# Mutating a minibinder against a DUF3219 protein

The target was a DUF3219 domain-containing protein from Bacillales.

Target sequence: MVSKIILNDRVIQLRSYEEEKVNGFYKVSVIFDVTSKDYHDIATLLYNGTFDVKIPEKELMFRGTIYNYFTSITNLYEENQVGQYTLTLVEEKD

Starting minibinder sequence: SMLEEFVAFLREQKELLDRYEVDEVARRLRAFKDSPEVRSHLGEEAVRQTVLRIRRIIEDLKNASDDVIFHAKAALHQLIVFFENQAKEARQ

Structure prediction before any mutation:
Amino acid sequence: MVSKIILNDRVIQLRSYEEEKVNGFYKVSVIFDVTSKDYHDIATLLYNGTFDVKIPEKELMFRGTIYNYFTSITNLYEENQVGQYTLTLVEEKD
Amino acid sequence: SMLEEFVAFLREQKELLDRYEVDEVARRLRAFKDSPEVRSHLGEEAVRQTVLRIRRIIEDLKNASDDVIFHAKAALHQLIVFFENQAKEARQ
């Protein structure tokens, strides 16, 4: 089980990892927790839309773009809340 | 397409939130989630998720701080990405 993903240098601990190839390109789907403490940084990171993706446990690196993401419905702007992100990334050509 | 119009609409709401037009955004989002266009151009589950998430944004904006506005814009961005990819798939 892949336990972490690195987006641009931010290490994210995973609850779930799924990987496939679509027309020769990687498509990676992950689930991870986000706390009230981290939500601003994670949301800011995801606004970039495109990342240097690293999965060290698979020696996998690619430039990836967000295909889809959602958070669980929580009040992450309040203290001591935990939400989940579901994030799908697709490998860019070039 | 209608999905592209949804994207454009949601982007306008993010711009309005940048200018702290919170009450206007809440009003426009309520009309959007209740519109026949949303119900007719999305699958049943997509309608449910869109309505649920927009209702949450409207509720959050009742006490809009900078952190609440940031969270609302992030939620709008999630919907924009979803509709953009639905629009791309519809063109294929």

All structures and binding outcomes described here were predicted from models of the complex, and none was measured.

## Candidate 1: A74→G

The takeaway for A74→G was that predicted binding improved on the starting design. In binder helix 5, both alanine and glycine hydrogen-bonded through their backbone to target Y47, so the contacts did not explain why removing a methyl group helped. This candidate became the running best.

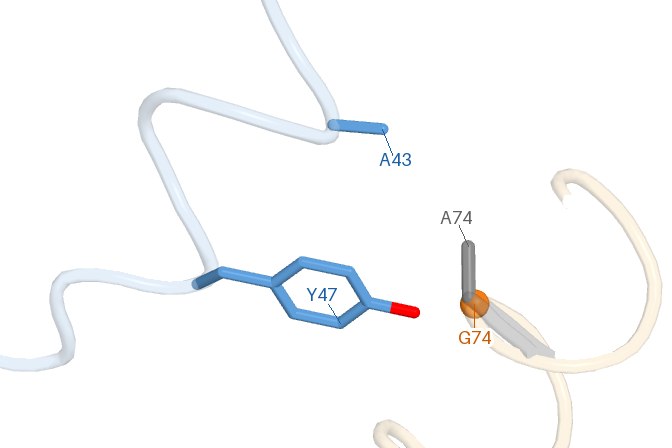
A74→G beside target A43 and Y47, with the old side chain in gray, the new residue in orange and the target's residues in blue. Here and below, any dashes link polar atoms that lie close in one sampled model; the text goes by what most predictions agree on, which may be fewer bonds.

## Candidate 2: G74→F

The G74→F variant was expected to bind less tightly than the running best. The ring nestled against target A43, L46, Y47, Y69 and Y85, but binder R53 lost its packing with target F70, as did binder E89 with target Y67. Accommodating the bulk may have displaced other parts of the interface, and glycine stayed.

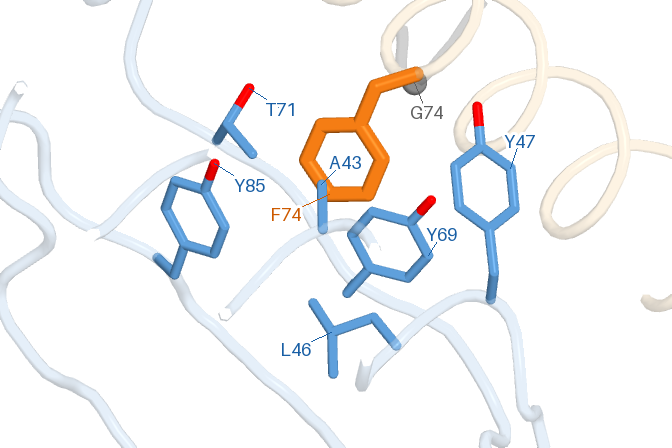
G74→F among target A43, L46, Y47, Y69 and Y85.

## Candidate 3: F70→N

F70→N, when placed in the running best, shifted predicted binding very unfavorably. Binder F70, in helix 5, had rested on the target's helical residues Y39, H40 and A43. The mutant could not be positioned reliably, plausibly because a small polar amide could not replace a broad aromatic surface.

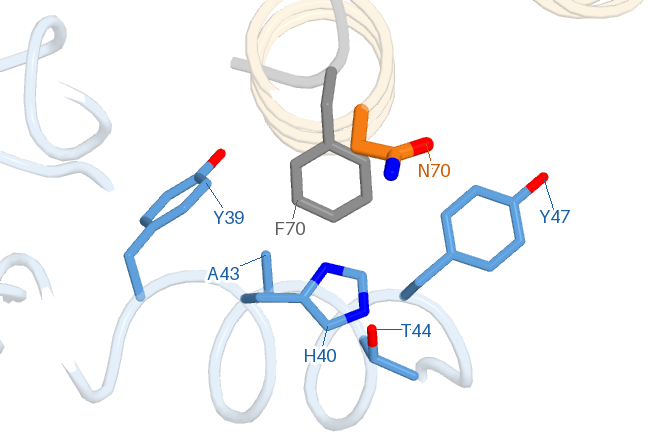
Binder F70→N near target Y39, H40 and A43.

## Candidate 4: R56→L and F82→I

For R56→L with F82→I, predicted binding deteriorated sharply. Binder R56, in helix 4, had lain against target I73 and hydrogen-bonded to N75 and Y77, while binder F82, in helix 5, had met target F70. No dependable complex emerged, and the loss of polar reach could not be separated from the loss of the ring.

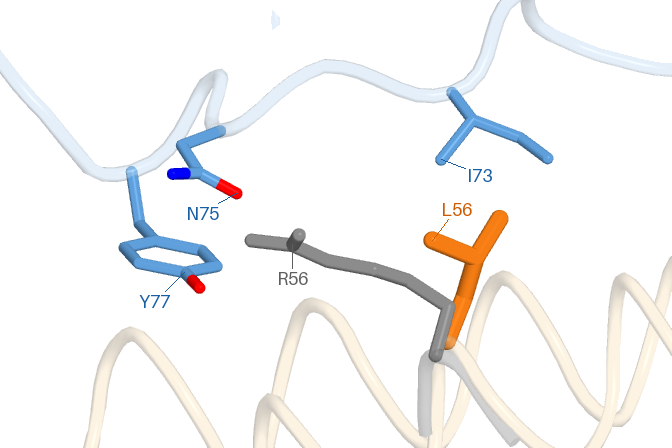
R56→L laid onto the earlier design's pose, beside target I73, N75 and Y77.

## Candidate 5: Q78→D

The Q78→D variant was predicted to bind far less tightly than the running best. From helix 5, binder Q78 had packed against target strand residues Y69 and F70 and hydrogen-bonded to both the backbone and side chain of T71. The mutant's placement was uncertain. Aspartate, shorter and charged, probably could not reproduce the amide's bonding.

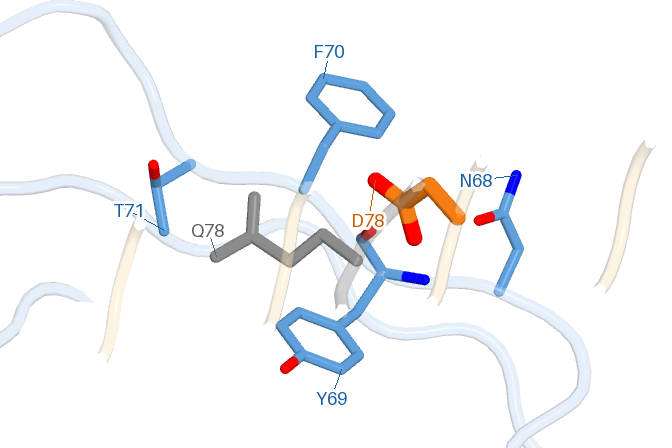
Q78→D beside target Y69, F70 and T71.

## Candidate 6: K14→I and E89→Y

Introduced together, K14→I and E89→Y shifted modelled binding unfavorably. Binder position 14, in helix 1, only grazed target Y47 with either residue. In helix 5, tyrosine gave up the hydrogen bond and packing that E89 had made with target Y67, and binder G74 also lost its bond to target Y47. These losses suggested a cause, although neither mutation was tested alone.

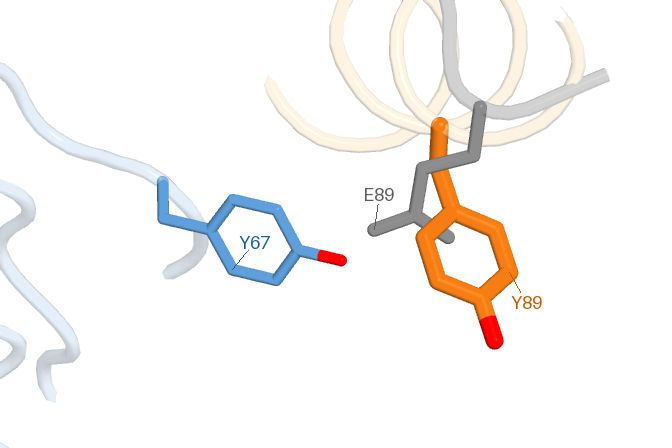
E89→Y beside target Y67.

## Candidate 7: G74→Y

The result for G74→Y was a steep decline in predicted binding. Glycine had bonded through its backbone to target Y47, whereas tyrosine yielded no trustworthy arrangement. Together with the phenylalanine result, this suggested that aromatic rings crowded this part of the interface.

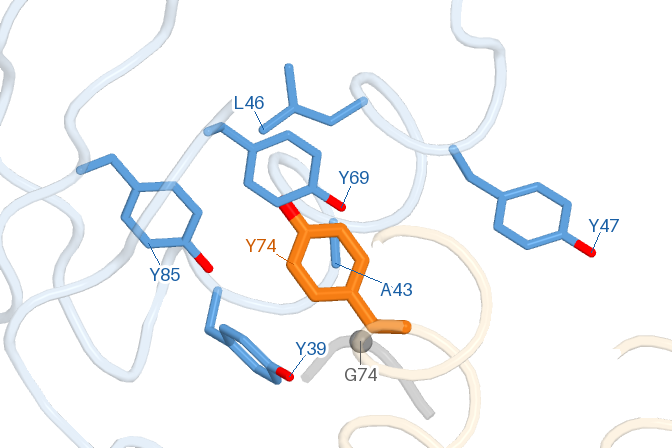
G74→Y among target Y39, A43, Y47, Y69 and Y85.

## Candidate 8: R56→L and Q78→F

The variant carrying R56→L and Q78→F was expected to bind much more weakly than the running best. Nonpolar side chains could supply neither arginine's hydrogen bonds to target N75 and Y77 nor glutamine's to target T71. No reliable binding mode was found, and either mutation might have been responsible.

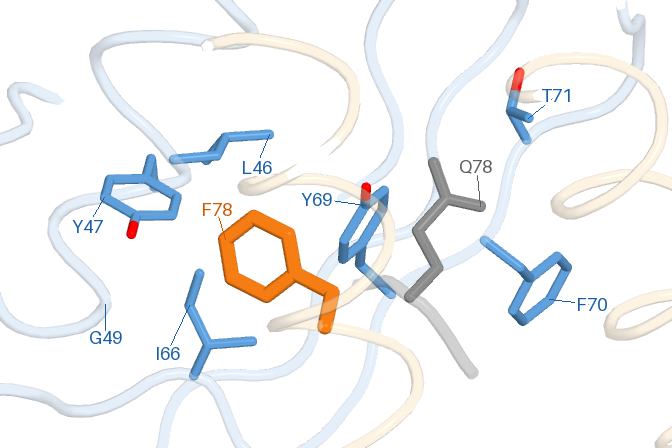
Q78→F near target Y47, Y69, F70 and T71.

## Candidate 9: F70→R

Placing F70→R in the running best moved predicted binding strongly for the worse. The ring that had covered target Y39, H40 and A43 was gone, and the new contacts could not be established. As with asparagine, the likely problem was a polar group on a patch better suited to hydrophobic packing.

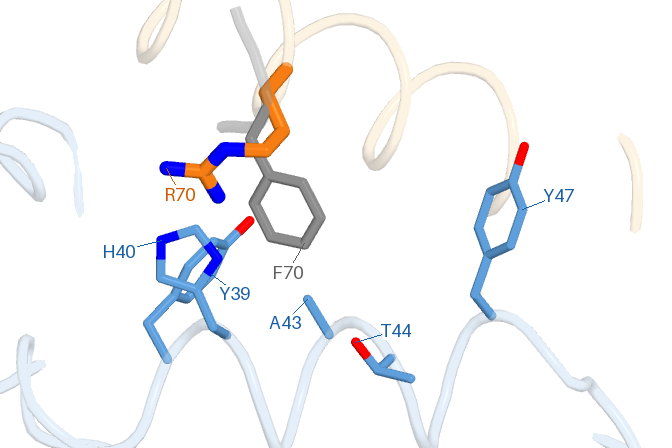
Binder F70→R near target Y39, H40 and A43.

## Candidate 10: D67→E and Q78→N

With D67→E and Q78→N, computed binding deteriorated greatly, leaving the complex ill defined. Binder D67, in helix 5, had only brushed target Y77, whereas Q78 had bonded to target T71. Asparagine kept the amide but may have been too short to reach, though a contribution from D67→E could not be excluded.

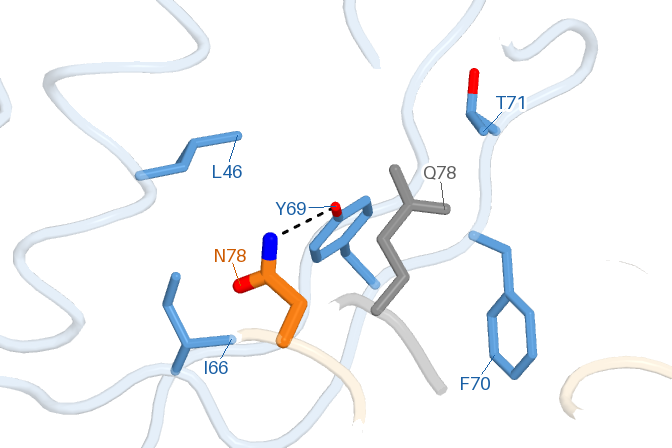
Q78→N near target Y69, F70 and T71.

## Candidate 11: G74→D

The G74→D variant was predicted to bind about as well as the running best. Aspartate kept the backbone bond to target Y47, packed against Y39 and Y47, and hydrogen-bonded to Y39, Y69 and Y85, while binder H77 lost its bond to target Y69. That loss and the cost of burying a charge may have offset the gains. Glycine was retained.

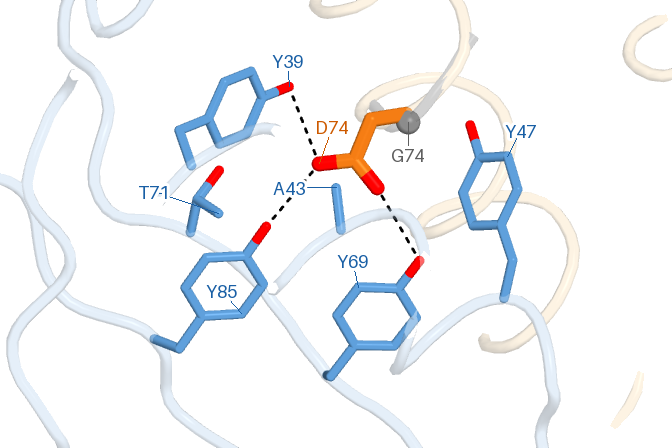
G74→D among target Y39, Y47, Y69 and Y85.

## Candidate 12: E5→R

E5→R, when placed in the running best, left predicted binding roughly where it was. Neither residue at this helix 1 position engaged the target consistently, which probably explained why reversing the charge mattered little. Binder H71 gained packing against target L76, but the mutation was not kept.

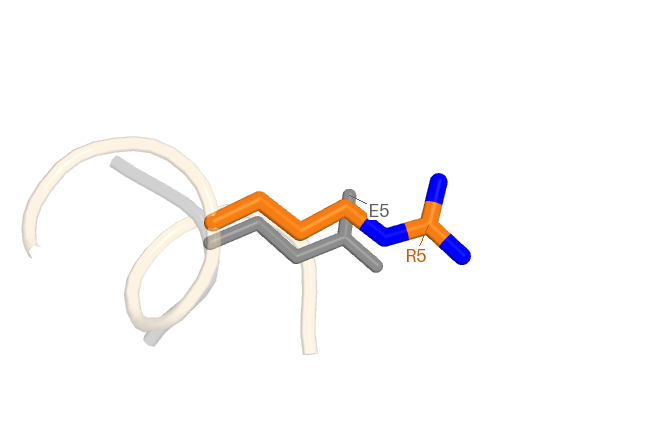
E5→R, with no target residue near enough to be shown.

## Candidate 13: R56→A

The takeaway for R56→A was that predicted binding held about steady. Alanine lost the hydrogen bonds to target N75 and Y77 and scarcely reached I73. Arginine's contacts with this loop therefore seemed dispensable, hinting that the earlier R56→L pairs had suffered from their other mutations or from leucine itself. The running best was unchanged.

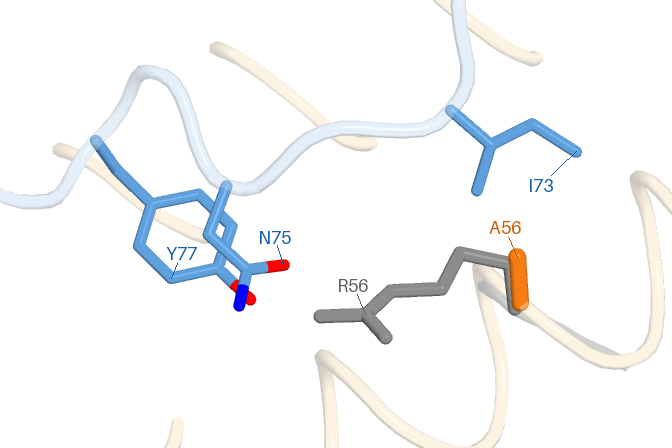
R56→A opposite target I73, N75 and Y77.

## Candidate 14: D67→N and L79→F

The variant combining D67→N and L79→F was expected to bind more tightly than the running best. Both helix 5 positions had made only glancing contact. Now binder N67 packed against target Y77 and hydrogen-bonded to its backbone, and binder F79 rested on target F70, although binder H77 lost its bond to target Y69. The neutral amide, the aromatic pairing or both could have helped, and both mutations were carried forward.

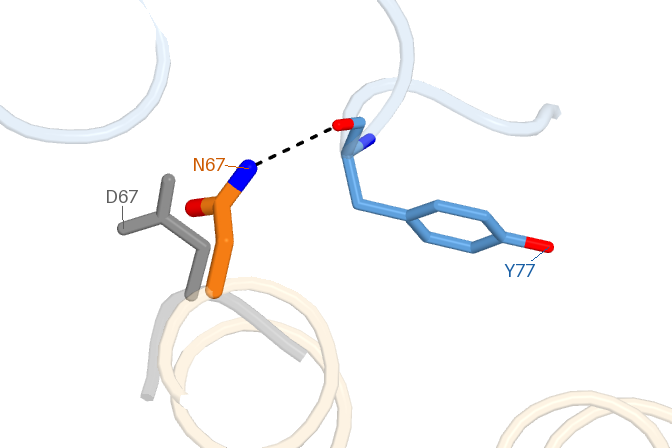
D67→N beside target Y77.

## Candidate 15: E89→D

E89→D, added to the new running best, shifted predicted binding favorably and was kept. Like glutamate, aspartate hydrogen-bonded to target Y67 and packed against it, so the contacts alone did not explain the gain. A shorter acid may have sacrificed less flexibility to make the same interaction.

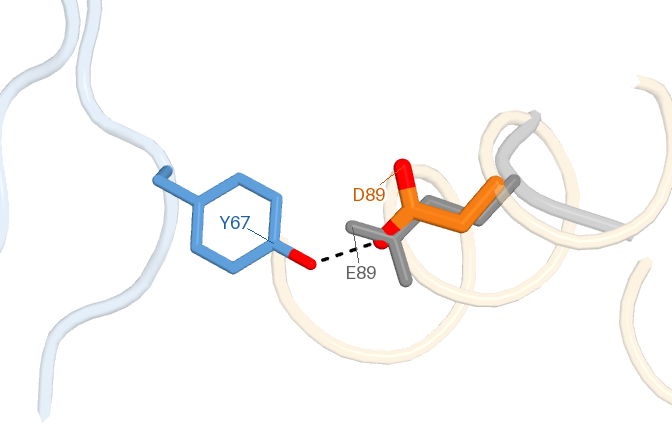
E89→D beside target Y67.

## Candidate 16: K14→M and R53→W

For K14→M with R53→W, predicted binding deteriorated severely. In helix 4, tryptophan lay against target S72 and I73 but lost arginine's packing with target F70 and its hydrogen bond to the T71 backbone. Binder M14 gained packing against target Y47, and binder H71 and H77 gained bonds to the target's T74 backbone and Y69, respectively. Losing the hold on the strand may have outweighed these additions, but neither mutation was isolated.

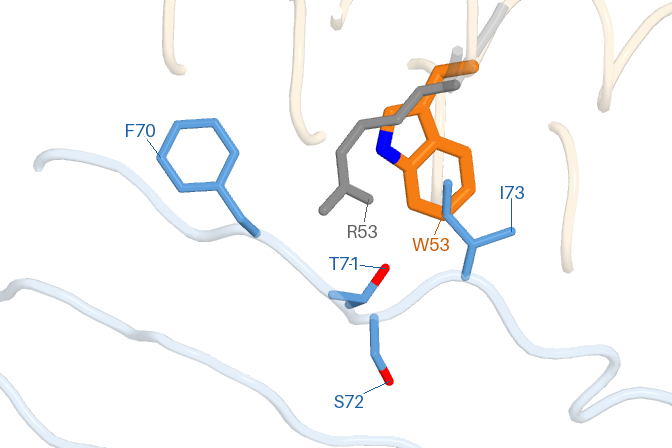
R53→W beside target F70, T71, S72 and I73.

## Candidate 17: Y20→R

The Y20→R variant was predicted to bind less tightly than the running best and was set aside. This binder loop position made no lasting target contact with either residue, and binder R56 even gained a hydrogen bond to target Y77. The contacts did not account for the decline.

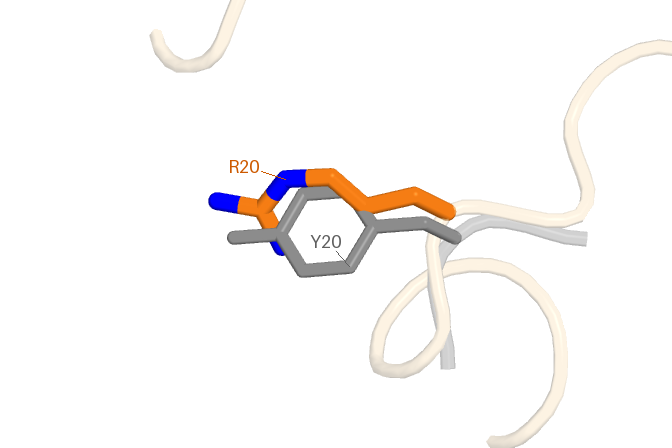
Y20→R, with no target residue close enough to appear.

## Candidate 18: H71→N

H71→N, when placed in the running best, caused a large unfavorable shift in predicted binding. Binder H71, in helix 5, had packed against target Y39 and Y77, and the mutant had no well-defined placement. Asparagine probably lacked the ring surface needed to engage both tyrosines.

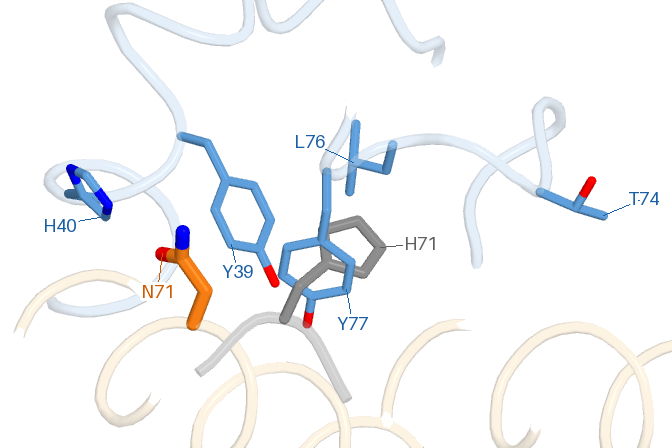
H71→N near target Y39, L76 and Y77.

## Candidate 19: R56→K

With R56→K, predicted binding improved, and the mutation was kept. In the running best, arginine had packed against target I73 and hydrogen-bonded to N75. Lysine preserved these contacts and added a bond to target Y77. Its compact charged tip may have fitted the loop better than arginine's, which had offered no clear advantage over alanine.

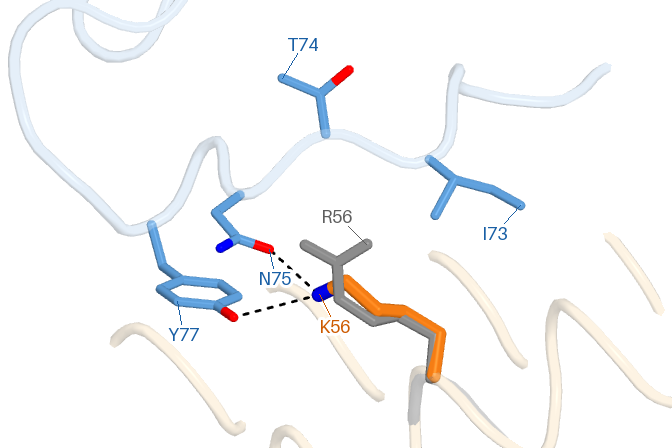
R56→K beside target I73, N75 and Y77.

## The design with R56→K, D67→N, A74→G, L79→F and E89→D

Candidate 19 was the best overall. It was predicted to bind far better than the starting design, with a confidently modelled interface.

Final sequence: SMLEEFVAFLREQKELLDRYEVDEVARRLRAFKDSPEVRSHLGEEAVRQTVLRIRKIIEDLKNASDNVIFHAKGALHQFIVFFENQAKDARQ

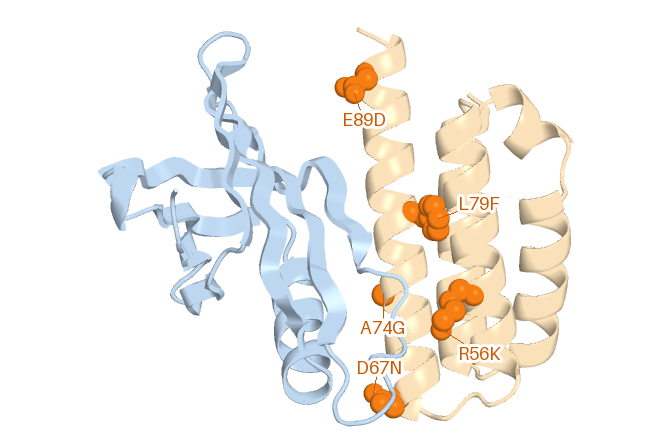
The final complex, with the target in pale blue, the binder in pale orange and the side chains that differ from the start as orange spheres.

## What this target wants from a binder

The predictions favored an interface carried by binder helix 5 and supported by helix 4. The clearest preferences were for rings at binder F70 and H71, around target Y39, and for the long amide of binder Q78, bonded to target T71. Binder R53, F79 and F82 gathered around target F70, and binder N67 met target Y77, although these positions were tested only in paired mutations.

The models also favored glycine at binder position 74, where aspartate was tolerated, a short acid at 89 facing target Y67, and lysine at 56 facing the target loop. They argued against aromatic bulk at binder position 74, polar replacements at 70, asparagine at 71 and a shortened side chain at 78. Added contacts were a poor guide to predicted binding unless weighed against what was lost elsewhere.